Q: How can a small helical protein grip a site where exposed nonpolar groups, which favor burial, lie among charged side chains that favor water? The target is a Crp/Fnr family transcriptional regulator from Actinomycetota.

Target sequence: MATLTPLSARQSNGSTEQGRPALSRLDLFDGIPRRDLDLLDARLPLIRWPREADAPAALTRGDHLYIVRQGRIALSDVTPQGQEVTTTIVEPGAVYSSLGLEQAAPAIALEASAVTPLPVHAIEALVTRYPRFGVNLAVALTGRLANLRQTVGIVSEMRVEDRLRRRLHQIAEQIGTAAPEGVRIGLDLTHAQWASLIGASREAVTTAFGKLRAASEVEMEGRSITIPWAAMNAADAPPAALAS

Starting 93-residue minibinder: MTNEELKELLERVKEGSPLAFKEFVRVLFRASVRFMSNEGEDTPERRQAKEQLKIMLKFIREHMNEEIKEGESAGGFLRNSGEFLEELEKLVA

The two are predicted to dock like this:
Amino acid sequence: MATLTPLSARQSNGSTEQGRPALSRLDLFDGIPRRDLDLLDARLPLIRWPREADAPAALTRGDHLYIVRQGRIALSDVTPQGQEVTTTIVEPGAVYSSLGLEQAAPAIALEASAVTPLPVHAIEALVTRYPRFGVNLAVALTGRLANLRQTVGIVSEMRVEDRLRRRLHQIAEQIGTAAPEGVRIGLDLTHAQWASLIGASREAVTTAFGKLRAASEVEMEGRSITIPWAAMNAADAPPAALAS
Amino acid sequence: MTNEELKELLERVKEGSPLAFKEFVRVLFRASVRFMSNEGEDTPERRQAKEQLKIMLKFIREHMNEEIKEGESAGGFLRNSGEFLEELEKLVA
């Protein structure tokens, strides 16, 4: 009947009973029969990760794909001097990978989260049984590469305010809420967390926000940030991440 | 993006492709920015954005209206912006 039978109906079928979001809601499993996904889900762990906690041990291992089913996970890398730099924020429905690595990248939950680890042998079995899963995985990992390219572009900016502007616009596109006055960013982040996102000191971030506010490029009320429509002009340029 | 490419994208969205849906949300966001950020101007960029918004908002009304009004779709911008999309429809009319 309707090929657009709502994604919400599909999503709500699997998410409500124990707070476990259904695998059928995830692009990664597109094209796999719902019955098979339900059986798979019954055998997969769902690991809870409290807000701002260190990663549970089950989520630190190498040679895994980690499926974010609820919440938001910030992935980081560490410089030789020990400084953490956040490389990406993984949304529900997205994945991050430690395939080919001895351990997962450092990560922290930005809010209460739920993640399913999928070991490499399960991935091999899924690709064998459902070749479509291999295509879906390649597409998902290409999305990770696009995010990394955007981060390279951001940290390549000489001025901290330019890094902040670029990251704000990236996040607004990903998770912003449109309003008549502009795009509101729905993340409640400290200046220390913003510093990690753009590879700068907390003090430099505070100064950069001041510069953007003075130029009317952001409007701030506490930690609530809105980018006026007039300031969104950088969104017209092709992002490097989308030019793969 | 050409209007032909947009129509092809919408057909894939009608077919239920989650990847097409994510791309549609991005295209909707970018067209909204182009239209809203050039307020008061009569440029080819704004005219194209206006036309593409009309196509997309009509598609949403005809095929996805319940999801937009309730904010149930998987796309963050589309999920979070239903009231704004109603206002945008008036502005591009």
């Amino acid at each position: 009947m309707a090929t657009l039978t709502p994604l919400s109906a599909r999503q709500s079928n699997g998410s409500t009973e124990q707070g476990r979001p259904a695998l059928s809601r995830l692009d990664l499993f597109d094209g796999i029969p719902r019955r098979d996904l339900d059986l798979l889900d019954a055998r997969l762990p769902l690991i809870r990760w409290p807000r701002e906690a260190d990663a549970p041990a089950a989520l630190t291992r190498g040679d895994h794909l980690y499926i974010v089913r609820q919440g938001r996970i910030a992935l980081s890398d560490v410089t030789p001097q020990g400084q953490e730099v956040t490389t990406t924020i993984v949304e529900p429905g997205a994945v991050y990978s430690s395939l080919g690595l001895e351990q997962a990248a450092p990560a922290i939950a930005l809010e209460a989260s739920a993640v399913t680890p999928l070991p490499v042998h399960a991935i091999e079995a899924l690709v064998t049984r459902y070749p479509r899963f291999g295509v879906n995985l390649a597409v998902a990992l290409t999305g990770r590469l696009a995010n990394l390219r955007q981060t390279v572009g951001i940290v390549s900016e000489m001025r901290v305010e330019d890094r902040l502007r670029r990251r704000l616009h990236q996040i607004a596109e990903q998770i912003g809420t449109a309003a008549p006055e502009g795009v509101r960013i729905g993340l409640d982040l400290t200046h220390a967390q913003w510093a990690s996102l753009i590879g700068a000191s907390r003090e430099a971030v505070t100064t950069a926000f001041g510069k953007l506010r003075a130029a009317s490029e952001v409007e701030m009320e506490g930690r609530s940030i809105t980018i006026p429509w007039a300031a969104m002009n950088a969104a017209d340029a092709p992002p490097a991440a989308l030019a793969s | 993006m050409t209007n032909e490419e947009l129509k092809e994208l919408l057909e894939r969205v009608k077919e239920g492709s989650p990847l097409a849906f994510k791309e549609f949300v991005r295209v909707l966001f970018r067209a909204s920015v182009r239209f809203m950020s050039n307020e008061g101007e009569d440029t080819p960029e704004r005219r194209q954005a206006k036309e593409q918004l009309k196509i997309m908002l009509k598609f949403i009304r005809e095929h996805m209206n319940e999801e937009i009004k309730e904010g149930e779709s998987a796309g963050g911008f589309l999920r979070n912006s239903g009231e704004f999309l109603e206002e945008l429809e008036k502005l591009v009319a």

A: The structures and binding outcomes here all come from computation, and none from experiment. Initially, the binder's helix 2 rests against target V139, A172, E173, V183, W229 and M232, while its helix 5 lies along target T177 to P180. Each variant is compared with the parent sequence, meaning the best design so far, and substitutions carry forward only when the variant improves on it.

Q: Binder F29, in helix 2, sits against target A172, E173, V183 and M232, while loop residue E72 grazes target Q11. What happens with F29E and E72R?

A: The variant is far less likely to bind, by the model, and has no reliable placement. Burying a carboxylate where an aromatic ring sat is probably costly.

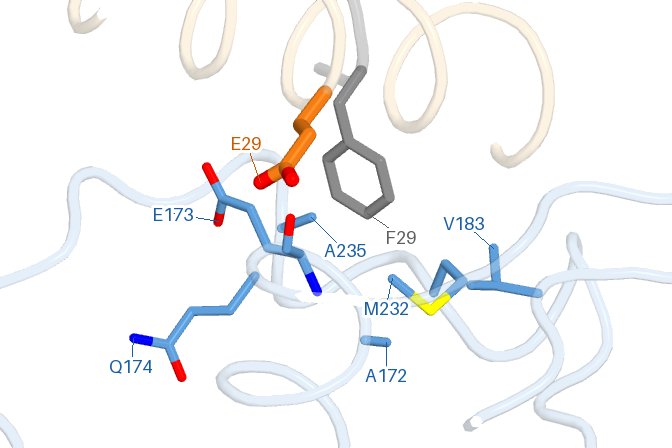
F29E laid onto the parent's pose, with the old side chain gray, the new one orange and target residues, including A172, E173, V183 and M232, blue. These views use one predicted model apiece and draw its polar contacts as dashes; the text goes by what most predictions agree on, which may be fewer bonds.

Q: What about F29K in that same patch, with R34G at a helix 2 position lacking steady target contact?

A: Predicted affinity decreases. K29 hydrogen-bonds to the backbone of target E173, but the binder shifts and its R30 loses a salt bridge to E173. Lysine probably replaces the ring's packing poorly, and glycine may loosen the helix.

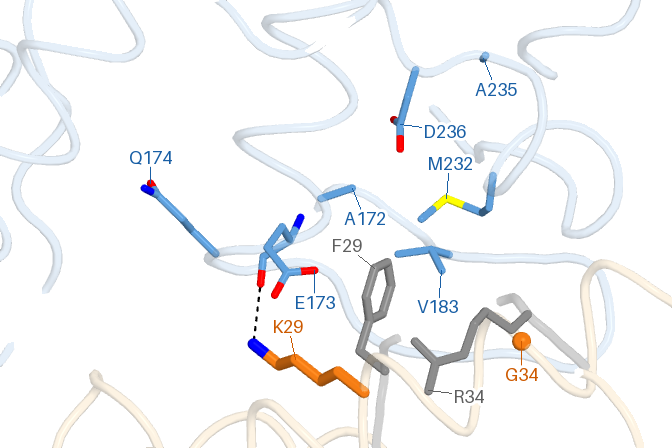
F29K and R34G with target A172, E173, V183 and M232.

Q: Binder L19 in helix 2 touches target V139, and N80 in helix 5 touches target T177. How do L19M and N80D fare?

A: This variant scores above the starting design and becomes the parent sequence. M19 meets target D27 and N136, while D80 stays on T177. In the shifted pose, binder S37 reaches target N233 and binder F77 reaches target T177. Flexible methionine may fit better, though either substitution could be responsible.

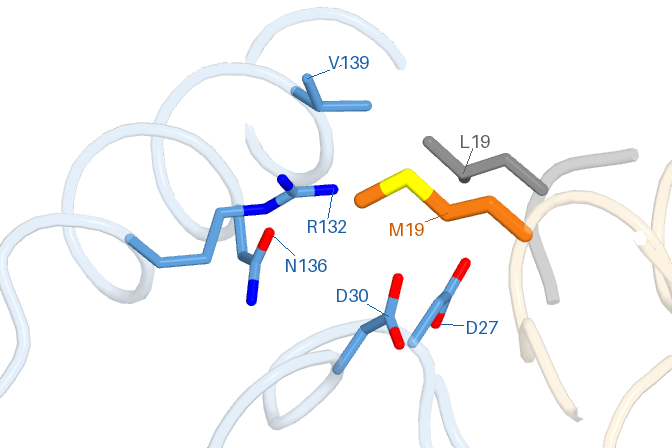
L19M with target D27, N136 and V139.

Q: Binder S81, in helix 5, hydrogen-bonds to the backbone of target A178. What if S81Y accompanies M19L, restoring leucine beside target D27 and N136?

A: The modelled interaction gets much weaker. L19 touches target D27 and D30, and Y81 touches A178 without the hydrogen bond. The binder moves, and its F29 and F77 lose contacts. Tyrosine may be too bulky so near the target's backbone.

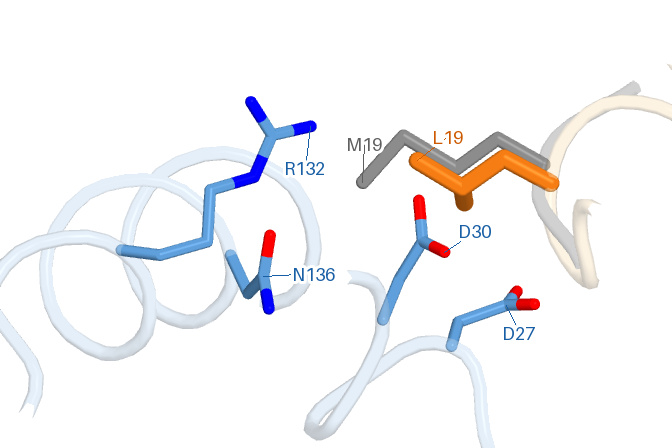
M19L with target D27, D30 and N136.

Q: Binder S32 in helix 2 brushes target W229, and F84 in helix 5 covers target A178, A179 and W229. What do S32I and F84I do?

A: Predicted affinity decreases sharply, and no dependable pose emerges. Branched isoleucine may crowd position 32 or fail to replace the broad ring at 84.

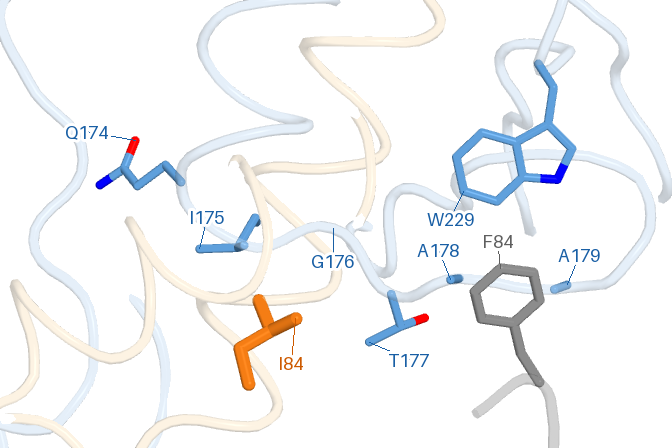
F84I laid onto the parent's pose, with target A178, A179 and W229.

Q: The binder's loop residue S73 touches target P21, while its E87, in helix 5, has no steady partner. And S73V with E87M?

A: The modelled interaction gets stronger, so both are kept. V73 contacts target P21, L26 and P92, and M87 lies on target P180. Binder E83 also reaches P180, and binder M19 adds target D30. Both new side chains plausibly bury nonpolar surface, though their contributions cannot be separated.

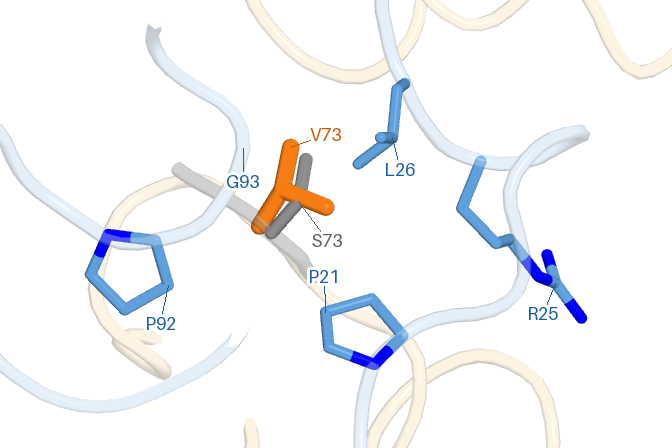
S73V with target P21, L26 and P92.

Q: Binder P18, in helix 2, nestles against target R25, L26 and D30. What follows from P18D plus E83K, at the helix 5 contact with target P180?

A: The variant scores far below the parent sequence. The pose shifts, D18 only skims target R25 and D27, and K83 has no lasting contact. Aspartate may be a poor replacement for proline's ring beside acidic target residues.

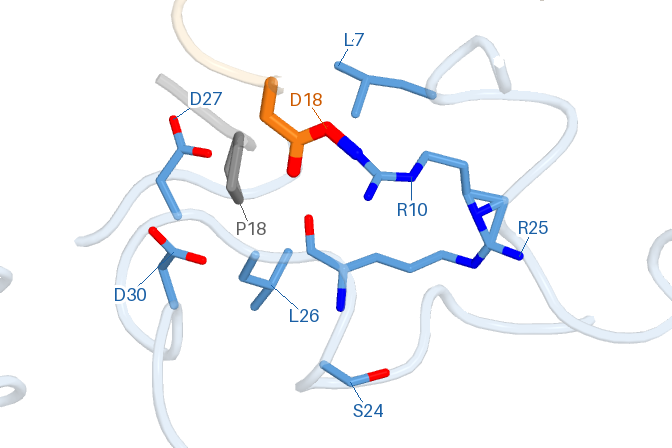
P18D with target R25, L26, D27 and D30.

Q: Binder I68 in helix 4 grazes target R25, and loop residue G71 grazes target P21 and R25. What about I68A with G71N?

A: Predicted affinity is essentially unchanged, and neither is retained. A68 still grazes R25, while N71 settles against it. The large side chain at 68 seems dispensable, unless the two effects cancel.

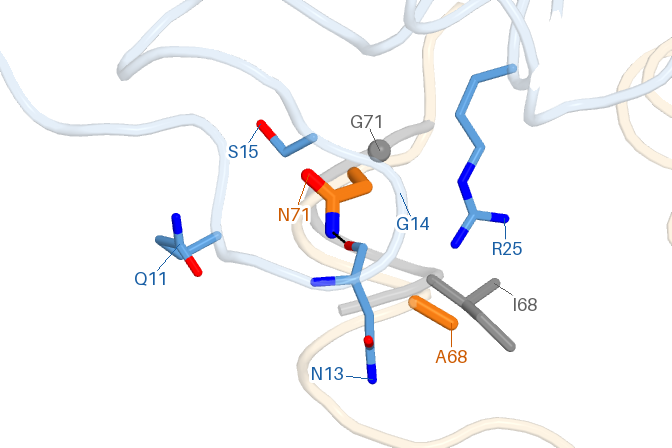
G71N and I68A with target Q11, N13 and R25.

Q: Binder F77, in helix 5, lies on target T177 and A178. How does F77Y do with P18E, replacing the proline against target R25, L26 and D30?

A: This pair is far inferior by the score. E18 sits near the like charge of target D27, the binder shifts, and Y77 keeps only A178. Repulsion is a plausible cause, and both acidic replacements of P18 accompany large losses.

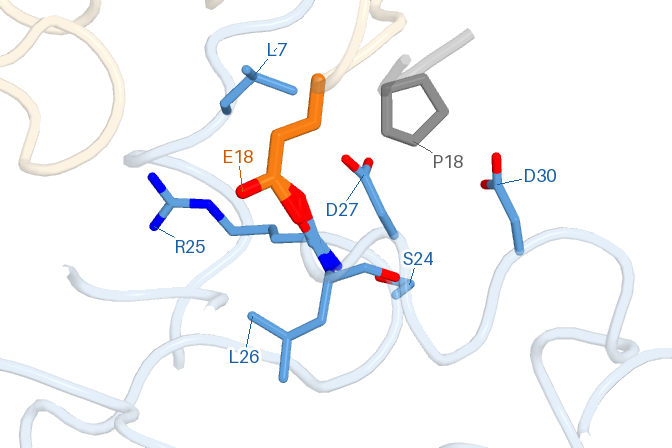
P18E with target R25, L26, D27 and D30.

Q: Suppose V73N replaces the valine on target P21, L26 and P92, and F84I the ring on target A178, A179 and W229?

A: Binding is much less likely, by the model. N73 has no steady contact, and I84 trades target W229 for P180. As the binder shifts, its S81 loses the hydrogen bond to target A178. Two nonpolar anchors appear to be weakened together.

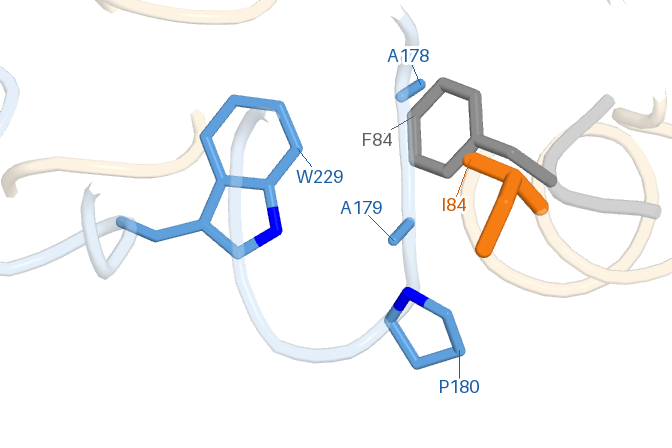
F84I with target A178, A179, P180 and W229.

Q: In helix 2, binder K22 forms a salt bridge with target D27, and S37 hydrogen-bonds to target N233. What comes of K22H and S37E?

A: Predicted affinity decreases greatly, leaving the binder's placement uncertain. Histidine, shorter and mostly neutral, probably cannot maintain the salt bridge, and glutamate may not fit where serine does.

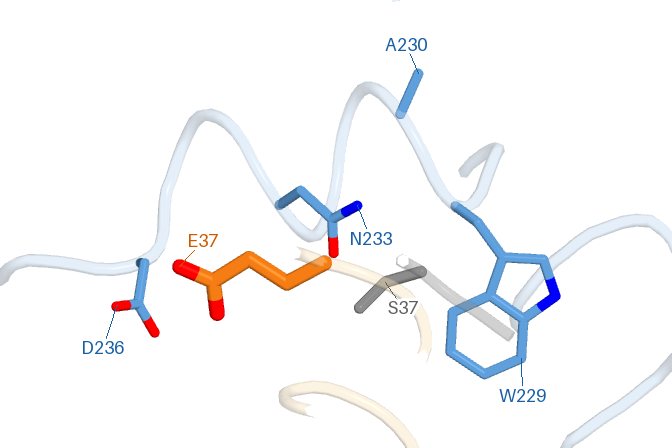
S37E with target W229, N233 and D236.

Q: Binder E67, in helix 4, lightly touches target R25 and R34. What about E67Q with F84D, at the contact with target A178, A179 and W229?

A: The result scores far below the parent sequence. The binder adopts a different pose, with Q67 making no steady contact and D84 just brushing target T177 and A178. As with isoleucine, losing the ring against target W229 is a likely cost.

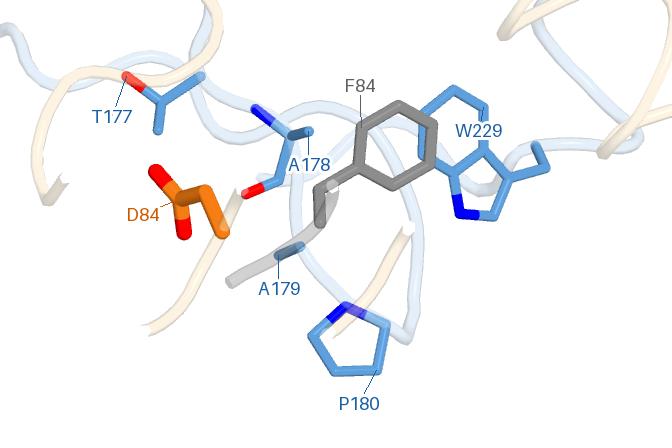
F84D with target T177, A178, A179 and W229.

Q: Binder M36 in helix 2 leans on target W229, and G75 in helix 5 skims target R72 and T177. How do M36D and G75L compare?

A: They are far inferior by the score, with no trustworthy pose to inspect. Aspartate would cover tryptophan poorly, and leucine may need room that glycine does not.

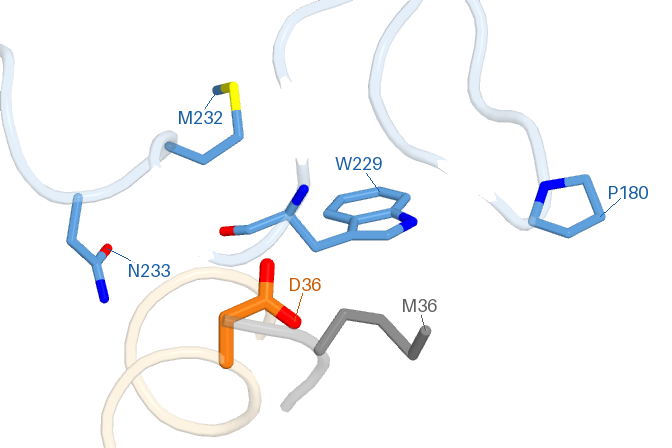
M36D laid onto the parent's pose, with target P180, W229 and M232.

Q: Binder R26, in helix 2, forms a salt bridge with target E173. What if R26K joins V73D, at the loop contact with target P21, L26 and P92?

A: The modelled interaction gets far weaker. The pose shifts, K26 loses the bridge, and D73 lies near negatively charged target D27. Together with V73N, this suggests that position 73 prefers a nonpolar side chain, although the lost bridge may also matter.

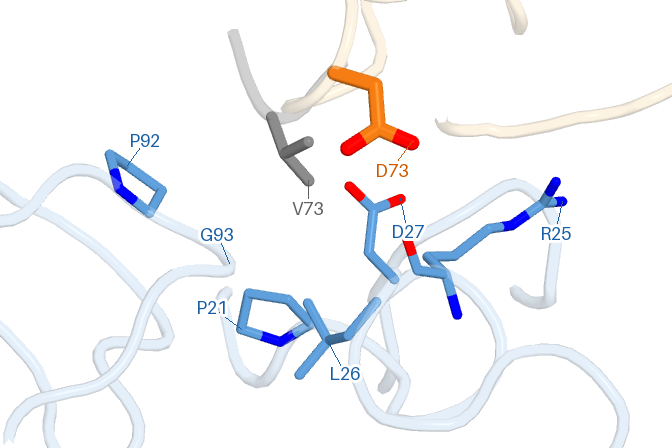
V73D with target P21, L26, D27 and P92.

Q: What of F29Y, at the ring against target A172, E173, V183 and M232, combined with F77L, at the ring on target T177 and A178?

A: Predicted affinity decreases. Y29 keeps the same partners, but L77 loses T177, and the shift costs binder D80 and S81 their packing on that strand. This hints at trouble in helix 5 without clearing the tyrosine.

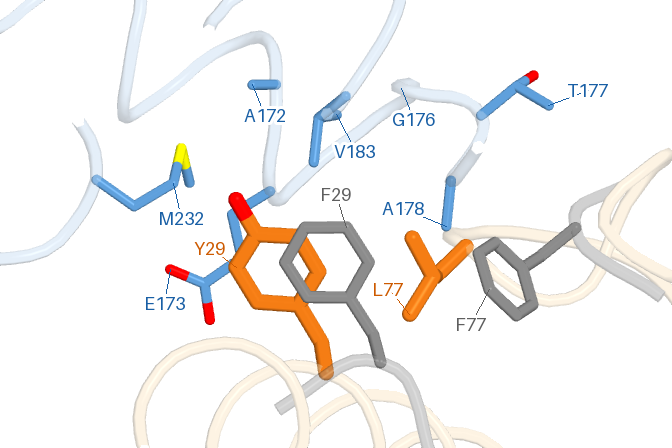
F29Y and F77L with target A172, E173, T177, A178, V183 and M232.

Q: And F29L in that same phenylalanine patch, with E70K at a helix 4 position lacking a steady partner?

A: The variant is less likely to bind, by the model. L29 only grazes target A172, E173, V183 and W229. Binder S32 and V33 gain contact with W229, but binder V73 leaves target P21. Leucine seems to fill the patch less well than phenylalanine.

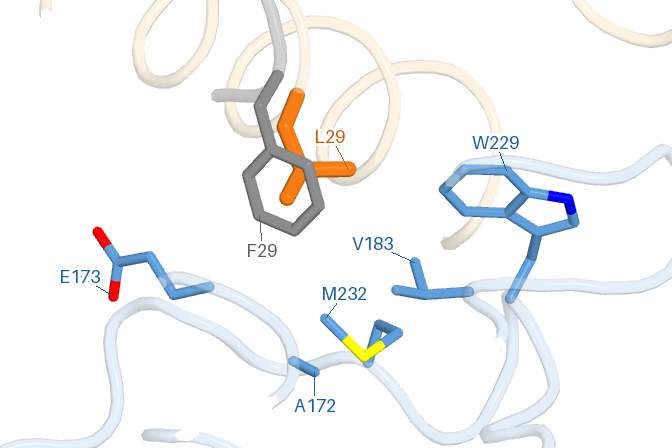
F29L with target A172, E173, V183, W229 and M232.

Q: The binder's G71 grazes target P21 and R25, and its F77 rests on target T177 and A178. What happens with G71D and F77Y?

A: This variant is superior by the score, and both are kept. D71 lies against target R25, Y77 holds T177 and A178, and binder F84 adds target P180. Aspartate may complement arginine's charge as asparagine cannot, although no salt bridge appears and neither substitution is isolated. F77Y also occurs in the weaker P18E variant, which points to glutamate as the likelier problem there.

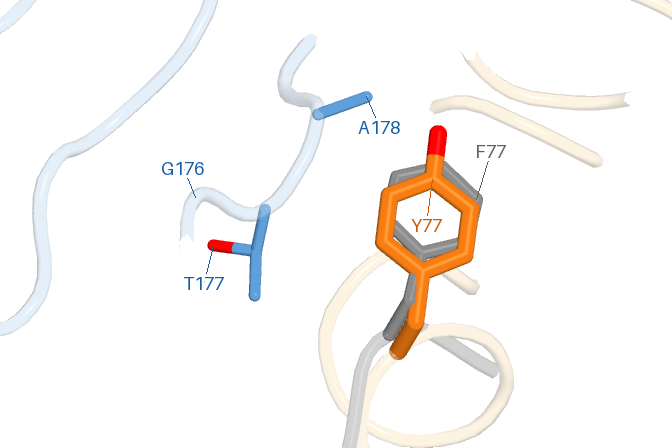
F77Y with target G176, T177 and A178.

Q: Which design comes out best overall?

A: The one carrying L19M, G71D, S73V, F77Y, N80D and E87M. It scores far above the starting design, and its interface is predicted with confidence.

Final sequence: MTNEELKELLERVKEGSPMAFKEFVRVLFRASVRFMSNEGEDTPERRQAKEQLKIMLKFIREHMNEEIKEDEVAGGYLRDSGEFLEMLEKLVA

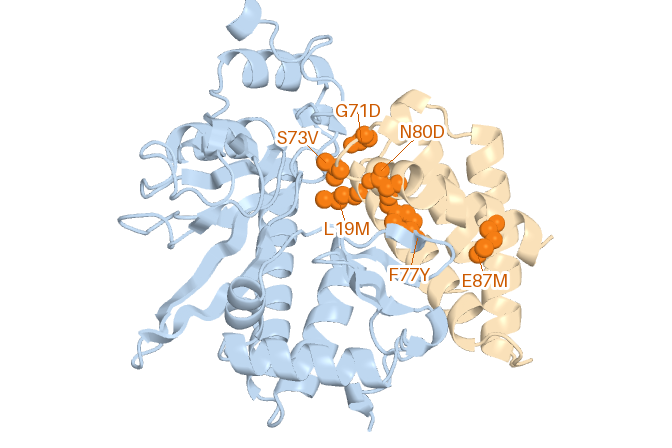
The final complex, with the target pale blue, the binder pale orange and side chains that differ from the start as orange spheres.

Q: What does this target want from a binder?

A: Since substitutions come in pairs, individual preferences are inferences. The predictions favor a nonpolar core: binder F29 against target E173 and V183, and binder M36 and F84 on target W229. Along target T177 to P180, they favor a binder with an aromatic ring at 77, aspartate at 80, a small hydrogen-bonding serine at 81 and methionine at 87. Near target P21 to D30, they favor binder P18, M19 and V73.

Around these contacts they favor complementary charges, with binder K22 by target D27, binder R26 and R30 by target E173, and possibly binder D71 by target R25. They disfavor charges at binder positions 29, 36 and 84, acids at 18 or 73, bulk at 81, and aliphatic replacements for the interface's aromatic rings.